The target was a putative Se/S carrier protein-like domain from Eubacteriales. Its binding site spanned one face of a helix, the loop that follows it and the adjoining strands.

Target sequence: MERNYMIITFSSTHQAIHFERLLLGRFAIEMIPTPRDITASCGLSLKFEKEDLSSILDALKAEDLSGKQLYEYIEEKQIRKMITIGWEDAYATKA

Starting antibody Fv: VH: EVQLQQSGPELEKPGASVKISCKASGYTFDYVIMNWVKQSNGKSLEWIGNILDEVDYISYNQKFKGRATLTVDKSSSTAYMQLKSLTSEDSAVYYCARSDLGDNPFYYWGQGTTLTVSS VL: DIQMTQSPASLSASVGETVTITCRASKNIFIKLAWYQQKQGKSPQLLVYNAKNLEEGVPSRFSGSGSGTQFSLKINSLQPEDFGSYYCQHLSFTSVTFGGGTKLEIK

All structures and effects reported here came from computational predictions, and none was measured. Binder residues carry the prefix H: or L: for the heavy or light chain, and target residues have no prefix. Numbering is sequential along each chain rather than by an antibody scheme.

On the target, the helix presented Thr13, His14, Ile17, Glu20 and Arg21, and the loop ran from Leu24 to Ile29. A strand carried Glu30 to Pro33, with Gly43 and Leu44 nearby. Each mutant was made from the current lead, initially the starting Fv, and compared with it.

The first mutant combined H:G102W in CDR-H3 with L:K32R in CDR-L1. H:Gly102 had formed a backbone-to-backbone hydrogen bond with Met31, while L:Lys32 only grazed Glu30. After these changes, the predicted affinity was much lower, and both were discarded. The mutant could not be placed reliably on the target. A bulky indole may not fit where the backbone approaches the strand so closely, although neither change was tested alone.

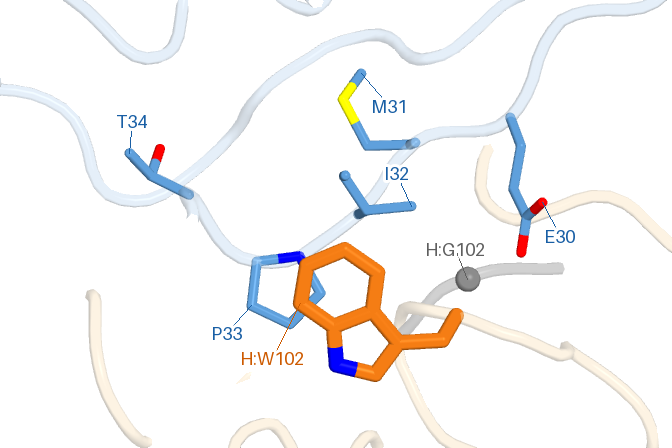
H:G102W overlaid on the earlier design's pose near Glu30 to Thr34, with the old side chain in gray, the new one in orange and target residues in blue. These views use one predicted model apiece and draw its polar contacts as dashes; the discussion ignores those that don't recur across predictions.

The next mutant paired H:D30S in CDR-H1 with H:Y57N in CDR-H2. H:Asp30 had no consistent contact with the target, and H:Tyr57 lay against Thr13 and Ile17. The pair probably left the binder holding the target far less tightly, by the model's estimate, and was not kept. No dependable binding geometry emerged. Losing the aromatic cover over the helix was the more plausible cause, since asparagine is small and polar, but a contribution from H:D30S could not be excluded.

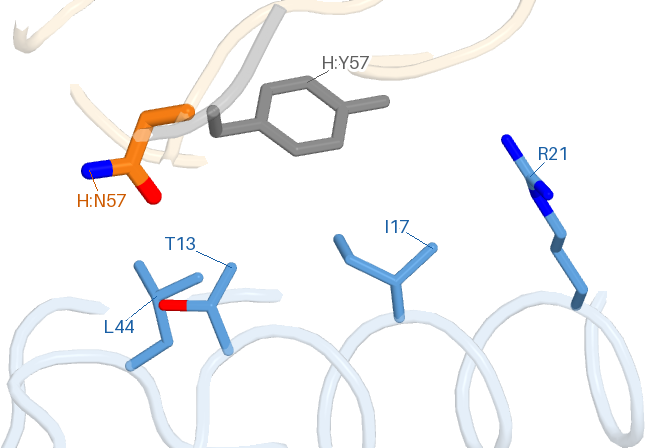
H:Y57N overlaid on the earlier design's pose, with Thr13, Ile17, Arg21 and Leu44.

L:T94S removed a methyl group from a CDR-L3 residue that touched Ile17 and Glu20 and hydrogen-bonded to the latter. With serine in place, the binder was predicted to bind more tightly, and this mutant became the current lead. L:Ser94 retained the Ile17 contact and the bond to Glu20, and it added hydrogen bonds to Arg21, one involving backbone. Elsewhere, H:Tyr31 lost contact with Pro33. The smaller side chain may have let the hydroxyl settle between the two charged helix residues.

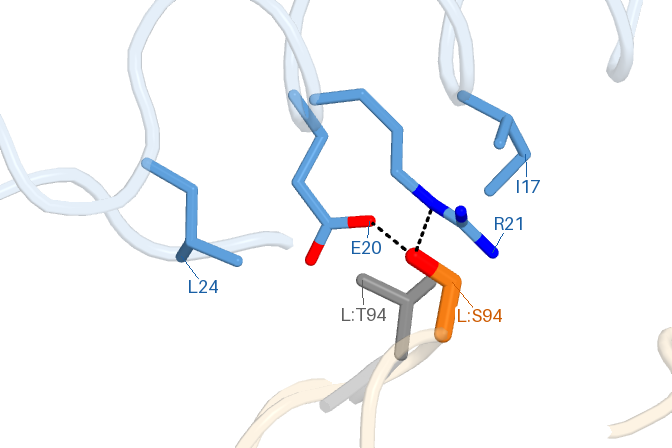
L:T94S beside Ile17, Glu20, Arg21 and Leu24.

H:L101F introduced an aromatic ring in CDR-H3, where leucine rested on Pro33 and Leu44. After this change, the computed affinity was about the same, so leucine was retained. The phenylalanine also reached Met31 and Ile32, while H:Val55 picked up Gly43 and L:Lys27 picked up Gly25. However, L:Phe93 and L:Ser94 both lost contact with Ile17, which suggested that gains on the strand were offset on the helix.

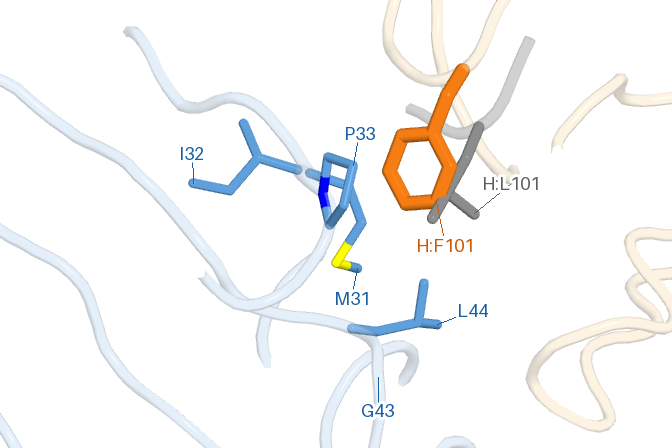
H:L101F with Met31, Ile32, Pro33, Gly43 and Leu44.

H:L101Y was then combined with L:K32H. In the current lead, H:Leu101 contacted Pro33 and Leu44, and L:Lys32 formed a salt bridge with Glu30. The prediction was that these changes probably weakened binding greatly, and they were dropped. The model gave no trustworthy arrangement of the complex. Histidine is shorter than lysine and mostly neutral, so it would be unlikely to sustain the salt bridge. The tolerance for phenylalanine at H:101 also pointed toward L:K32H, though the tyrosine hydroxyl could have carried its own cost.

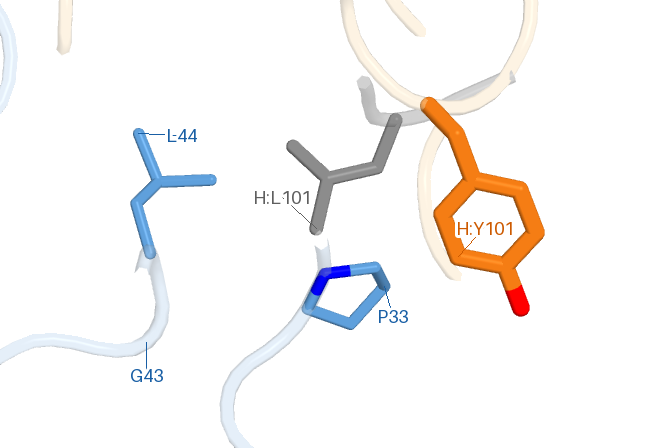
H:L101Y near Pro33, Gly43 and Leu44.

L:S94D put a carboxylate in place of the serine that touched Ile17 and hydrogen-bonded to Glu20 and Arg21. Once aspartate was introduced, the binder was expected to bind far more loosely, and serine stayed. The position of the mutant on the target was uncertain. Although aspartate might in principle pair with Arg21, it would also bring negative charge next to Glu20 and remove the hydroxyl that could donate a hydrogen bond to it.

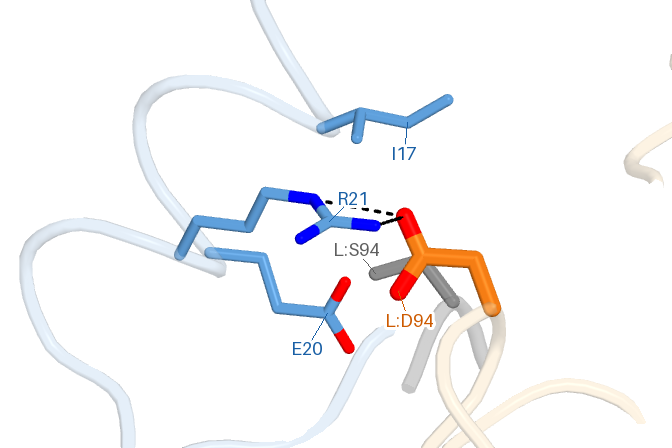
L:S94D with Ile17, Glu20 and Arg21.

H:D103G removed a CDR-H3 side chain that sat near the like-charged Glu20, touched Glu30 and hydrogen-bonded to the Met31 backbone. After the change, the modelled affinity was essentially unaltered, and the current lead stood. Glycine made no lasting contact, but H:Gly102 regained its backbone bond with Met31, H:Leu101 reached Met31, and H:Tyr31 returned to Pro33. These contacts, together with relief of charge repulsion, may have balanced what the aspartate had supplied.

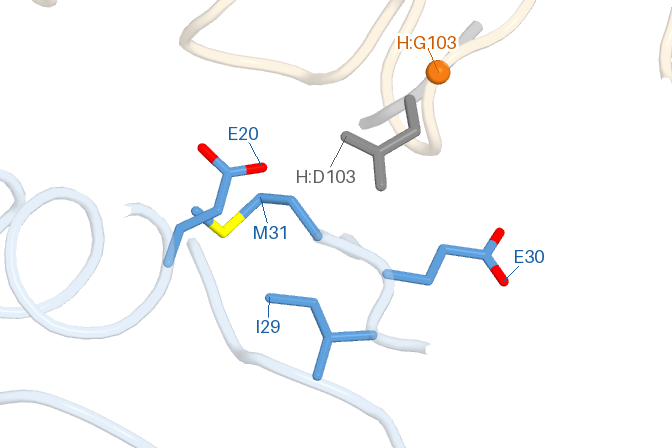
H:D103G near Glu20, Ile29, Glu30 and Met31.

L:F30Y added a hydroxyl to the CDR-L1 ring that lay along Arg26, Phe27 and Ala28. According to the prediction, this probably left the binder attached less tightly, and phenylalanine was kept. The tyrosine still touched Phe27 and Ala28 and formed a hydrogen bond to the Ala28 backbone, but it no longer reached Arg26. The new bond may not have repaid the cost of taking the hydroxyl out of water and repositioning the ring.

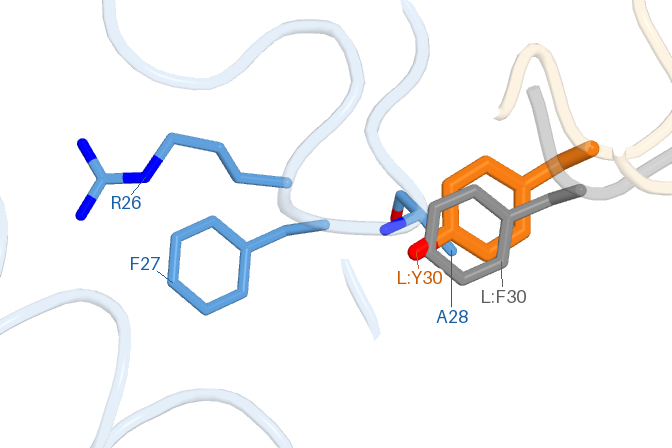
L:F30Y against Arg26, Phe27 and Ala28.

L:S94M placed a long, nonpolar side chain at the serine that contacted Ile17 and bonded to Glu20 and Arg21. With methionine installed, the binder was predicted to bind much more loosely, and the change was rejected. No well-defined complex was obtained. Methionine would sacrifice the hydroxyl's hydrogen bonds and probably crowd the helix. Taken with the threonine and aspartate results, this suggested a preference for a small, neutral hydrogen-bonding residue.

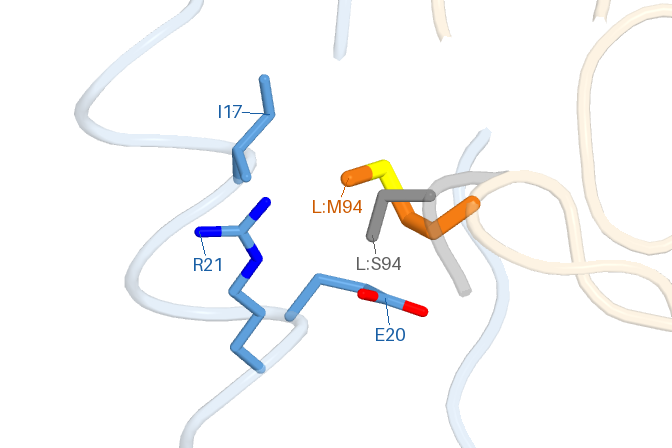
L:S94M next to Ile17, Glu20 and Arg21.

L:N28Y altered a CDR-L1 asparagine that made only marginal contact with Gly25. After this change, the predicted affinity was higher, and the mutant became the current lead. L:Tyr28 packed against Phe27 and Ala28, and its backbone hydrogen-bonded to that of Gly25. L:Phe93 also gained a backbone hydrogen bond to Glu20, whereas L:Phe30 lost Arg26 and L:Ser94 lost its backbone bond to Arg21. The ring probably helped by covering nonpolar loop surface that asparagine had left unused.

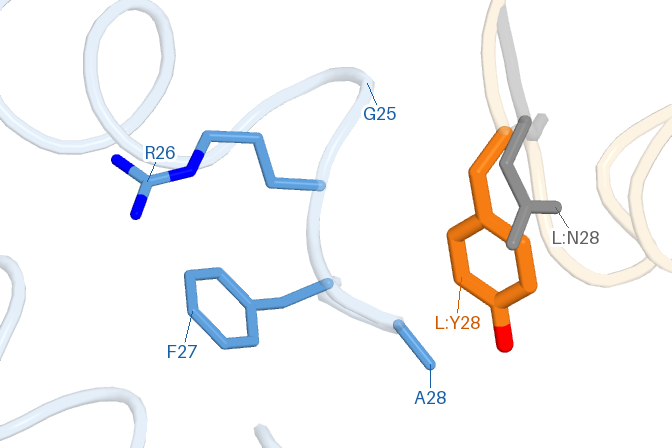
L:N28Y with the target loop from Gly25 to Ala28.

H:L101F was tested again in this new background, where the leucine still rested on Pro33 and Leu44. It probably left the modelled binding about as tight as before and was not carried forward. The ring kept both contacts and added Gly43. H:Tyr57 reached His14 and the framework residue L:Ile2 reached Leu24, but H:Asp103 came close to the like-charged Glu30. In both backgrounds, therefore, the patch appeared to accommodate a larger hydrophobic group without rewarding it.

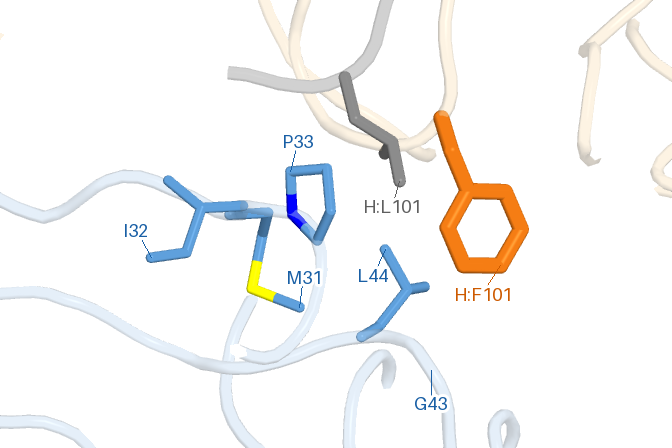
H:L101F in the L:Tyr28 background, with Met31, Ile32, Pro33, Gly43 and Leu44.

L:Y28R replaced the tyrosine that covered Phe27 and Ala28 and shared a backbone bond with Gly25. Once arginine was substituted, the binder was computed to bind far more loosely, so tyrosine remained. L:Arg28 merely brushed Gly25 and Arg26, and both the packing and the backbone bond disappeared, although L:Phe30 recovered its Arg26 contact. A flexible cation was probably a poor match for a nonpolar surface bordered by another arginine.

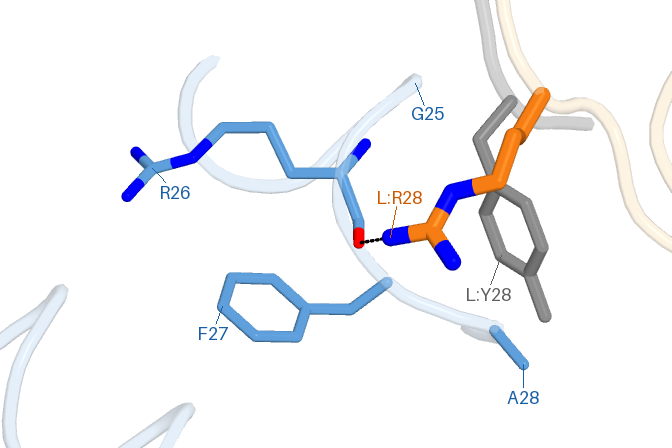
L:Y28R near Gly25, Arg26, Phe27 and Ala28.

H:P105A changed a CDR-H3 proline that had no persistent contact with the target. After the change, the predicted affinity was about the same, and proline was retained. Alanine likewise stayed clear of the target, while H:Leu101 gained Ile32 and L:Ile2 gained Leu24. The rigidity of proline did not appear essential for presenting this loop.

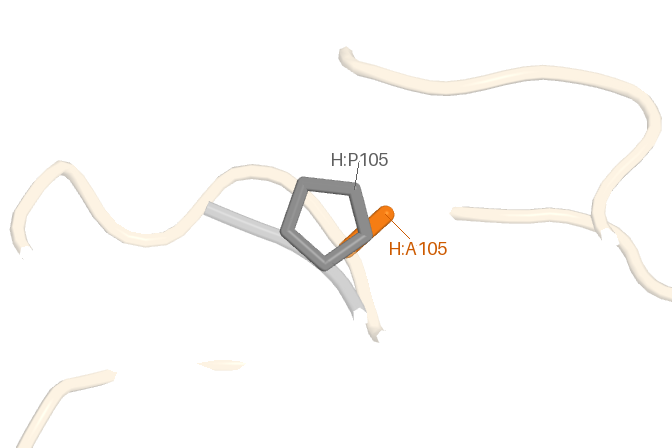
H:P105A, with no target residue close enough to be drawn.

Another mutant combined H:L101K with L:F93L. H:Leu101 had contacted Pro33 and Leu44, while L:Phe93 in CDR-L3 packed against Ile17, Met31 and Leu44 and made a backbone hydrogen bond to Glu20. Together, the changes probably left the binder holding the target far more tightly, as modelled, and this mutant became the current lead.

L:Leu93 preserved all of the phenylalanine's contacts, and H:Lys101 touched Pro33, Gly43 and Leu44 without forming a salt bridge. H:Tyr57 gained His14, L:Ser94 exchanged packing on Ile17 for Arg21, and H:Asp103 moved near Glu30. These modest shifts did not explain the size of the effect. Leucine may have fitted the hydrophobic patch better, or lysine may have offered useful packing with its charge left in solvent, but neither change was isolated.

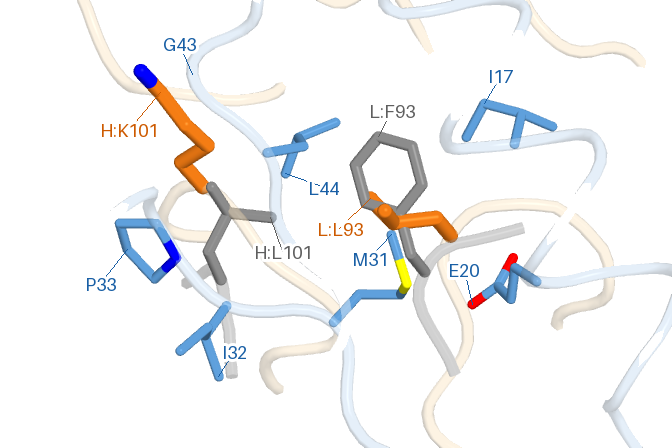
L:F93L and H:L101K with Ile17, Glu20, Met31, Ile32, Pro33, Gly43 and Leu44.

L:F30M substituted a flexible thioether for the ring that now rested on Ala28 and Glu30. With this variant, the binder was predicted to bind much more loosely, and phenylalanine was kept. The mutant had no reliable placement on the target. Together with the tyrosine result, this suggested that the position needed a flat, rigid ring without a polar tip, and that hydrophobicity alone was insufficient.

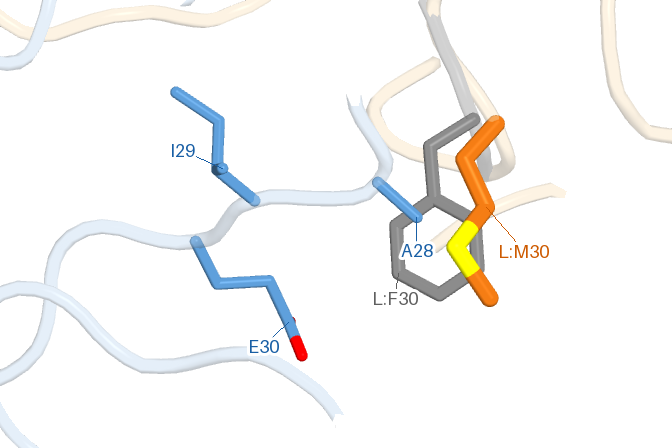
L:F30M overlaid on the earlier design's pose, with Ala28, Ile29 and Glu30.

The best design overall carried L:T94S, L:N28Y, H:L101K and L:F93L. It was predicted to bind far more tightly than the starting Fv, and its interface was modelled with confidence.

Final sequence: VH: EVQLQQSGPELEKPGASVKISCKASGYTFDYVIMNWVKQSNGKSLEWIGNILDEVDYISYNQKFKGRATLTVDKSSSTAYMQLKSLTSEDSAVYYCARSDKGDNPFYYWGQGTTLTVSS VL: DIQMTQSPASLSASVGETVTITCRASKYIFIKLAWYQQKQGKSPQLLVYNAKNLEEGVPSRFSGSGSGTQFSLKINSLQPEDFGSYYCQHLSLSSVTFGGGTKLEIK

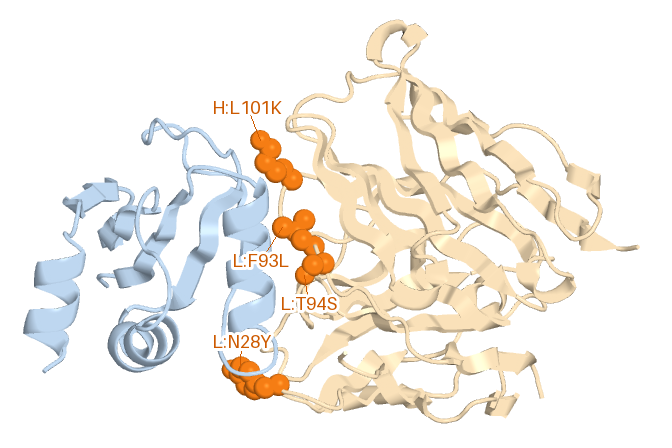
The final complex, with the target in pale blue, the binder in pale orange and the side chains that differ from the start as orange spheres.

Overall, the predictions favored aromatic cover over the target's loop, with tyrosine at L:28 against Phe27 and Ala28 and phenylalanine at L:30 against Ala28 and Glu30. On the helix, they favored a small hydroxyl side chain at L:94 beside Glu20 and Arg21. The hydrophobic surface running from Ile17 and Met31 to Leu44 and Pro33 was best served by leucine at L:93 and lysine at H:101, a preference shown only for the pair. Backbone hydrogen bonds to Gly25 and Met31 accompanied this packing.

The predictions also supported keeping H:Tyr57 over the helix, L:Lys32 opposite Glu30 and the compact H:Gly102 beside the strand, though each was altered only in a double mutant. Glycine at H:103, alanine at H:105 and phenylalanine in place of H:Leu101 made little difference. The choices to avoid were an acidic or long nonpolar residue at L:94, arginine at L:28, and tyrosine or methionine at L:30.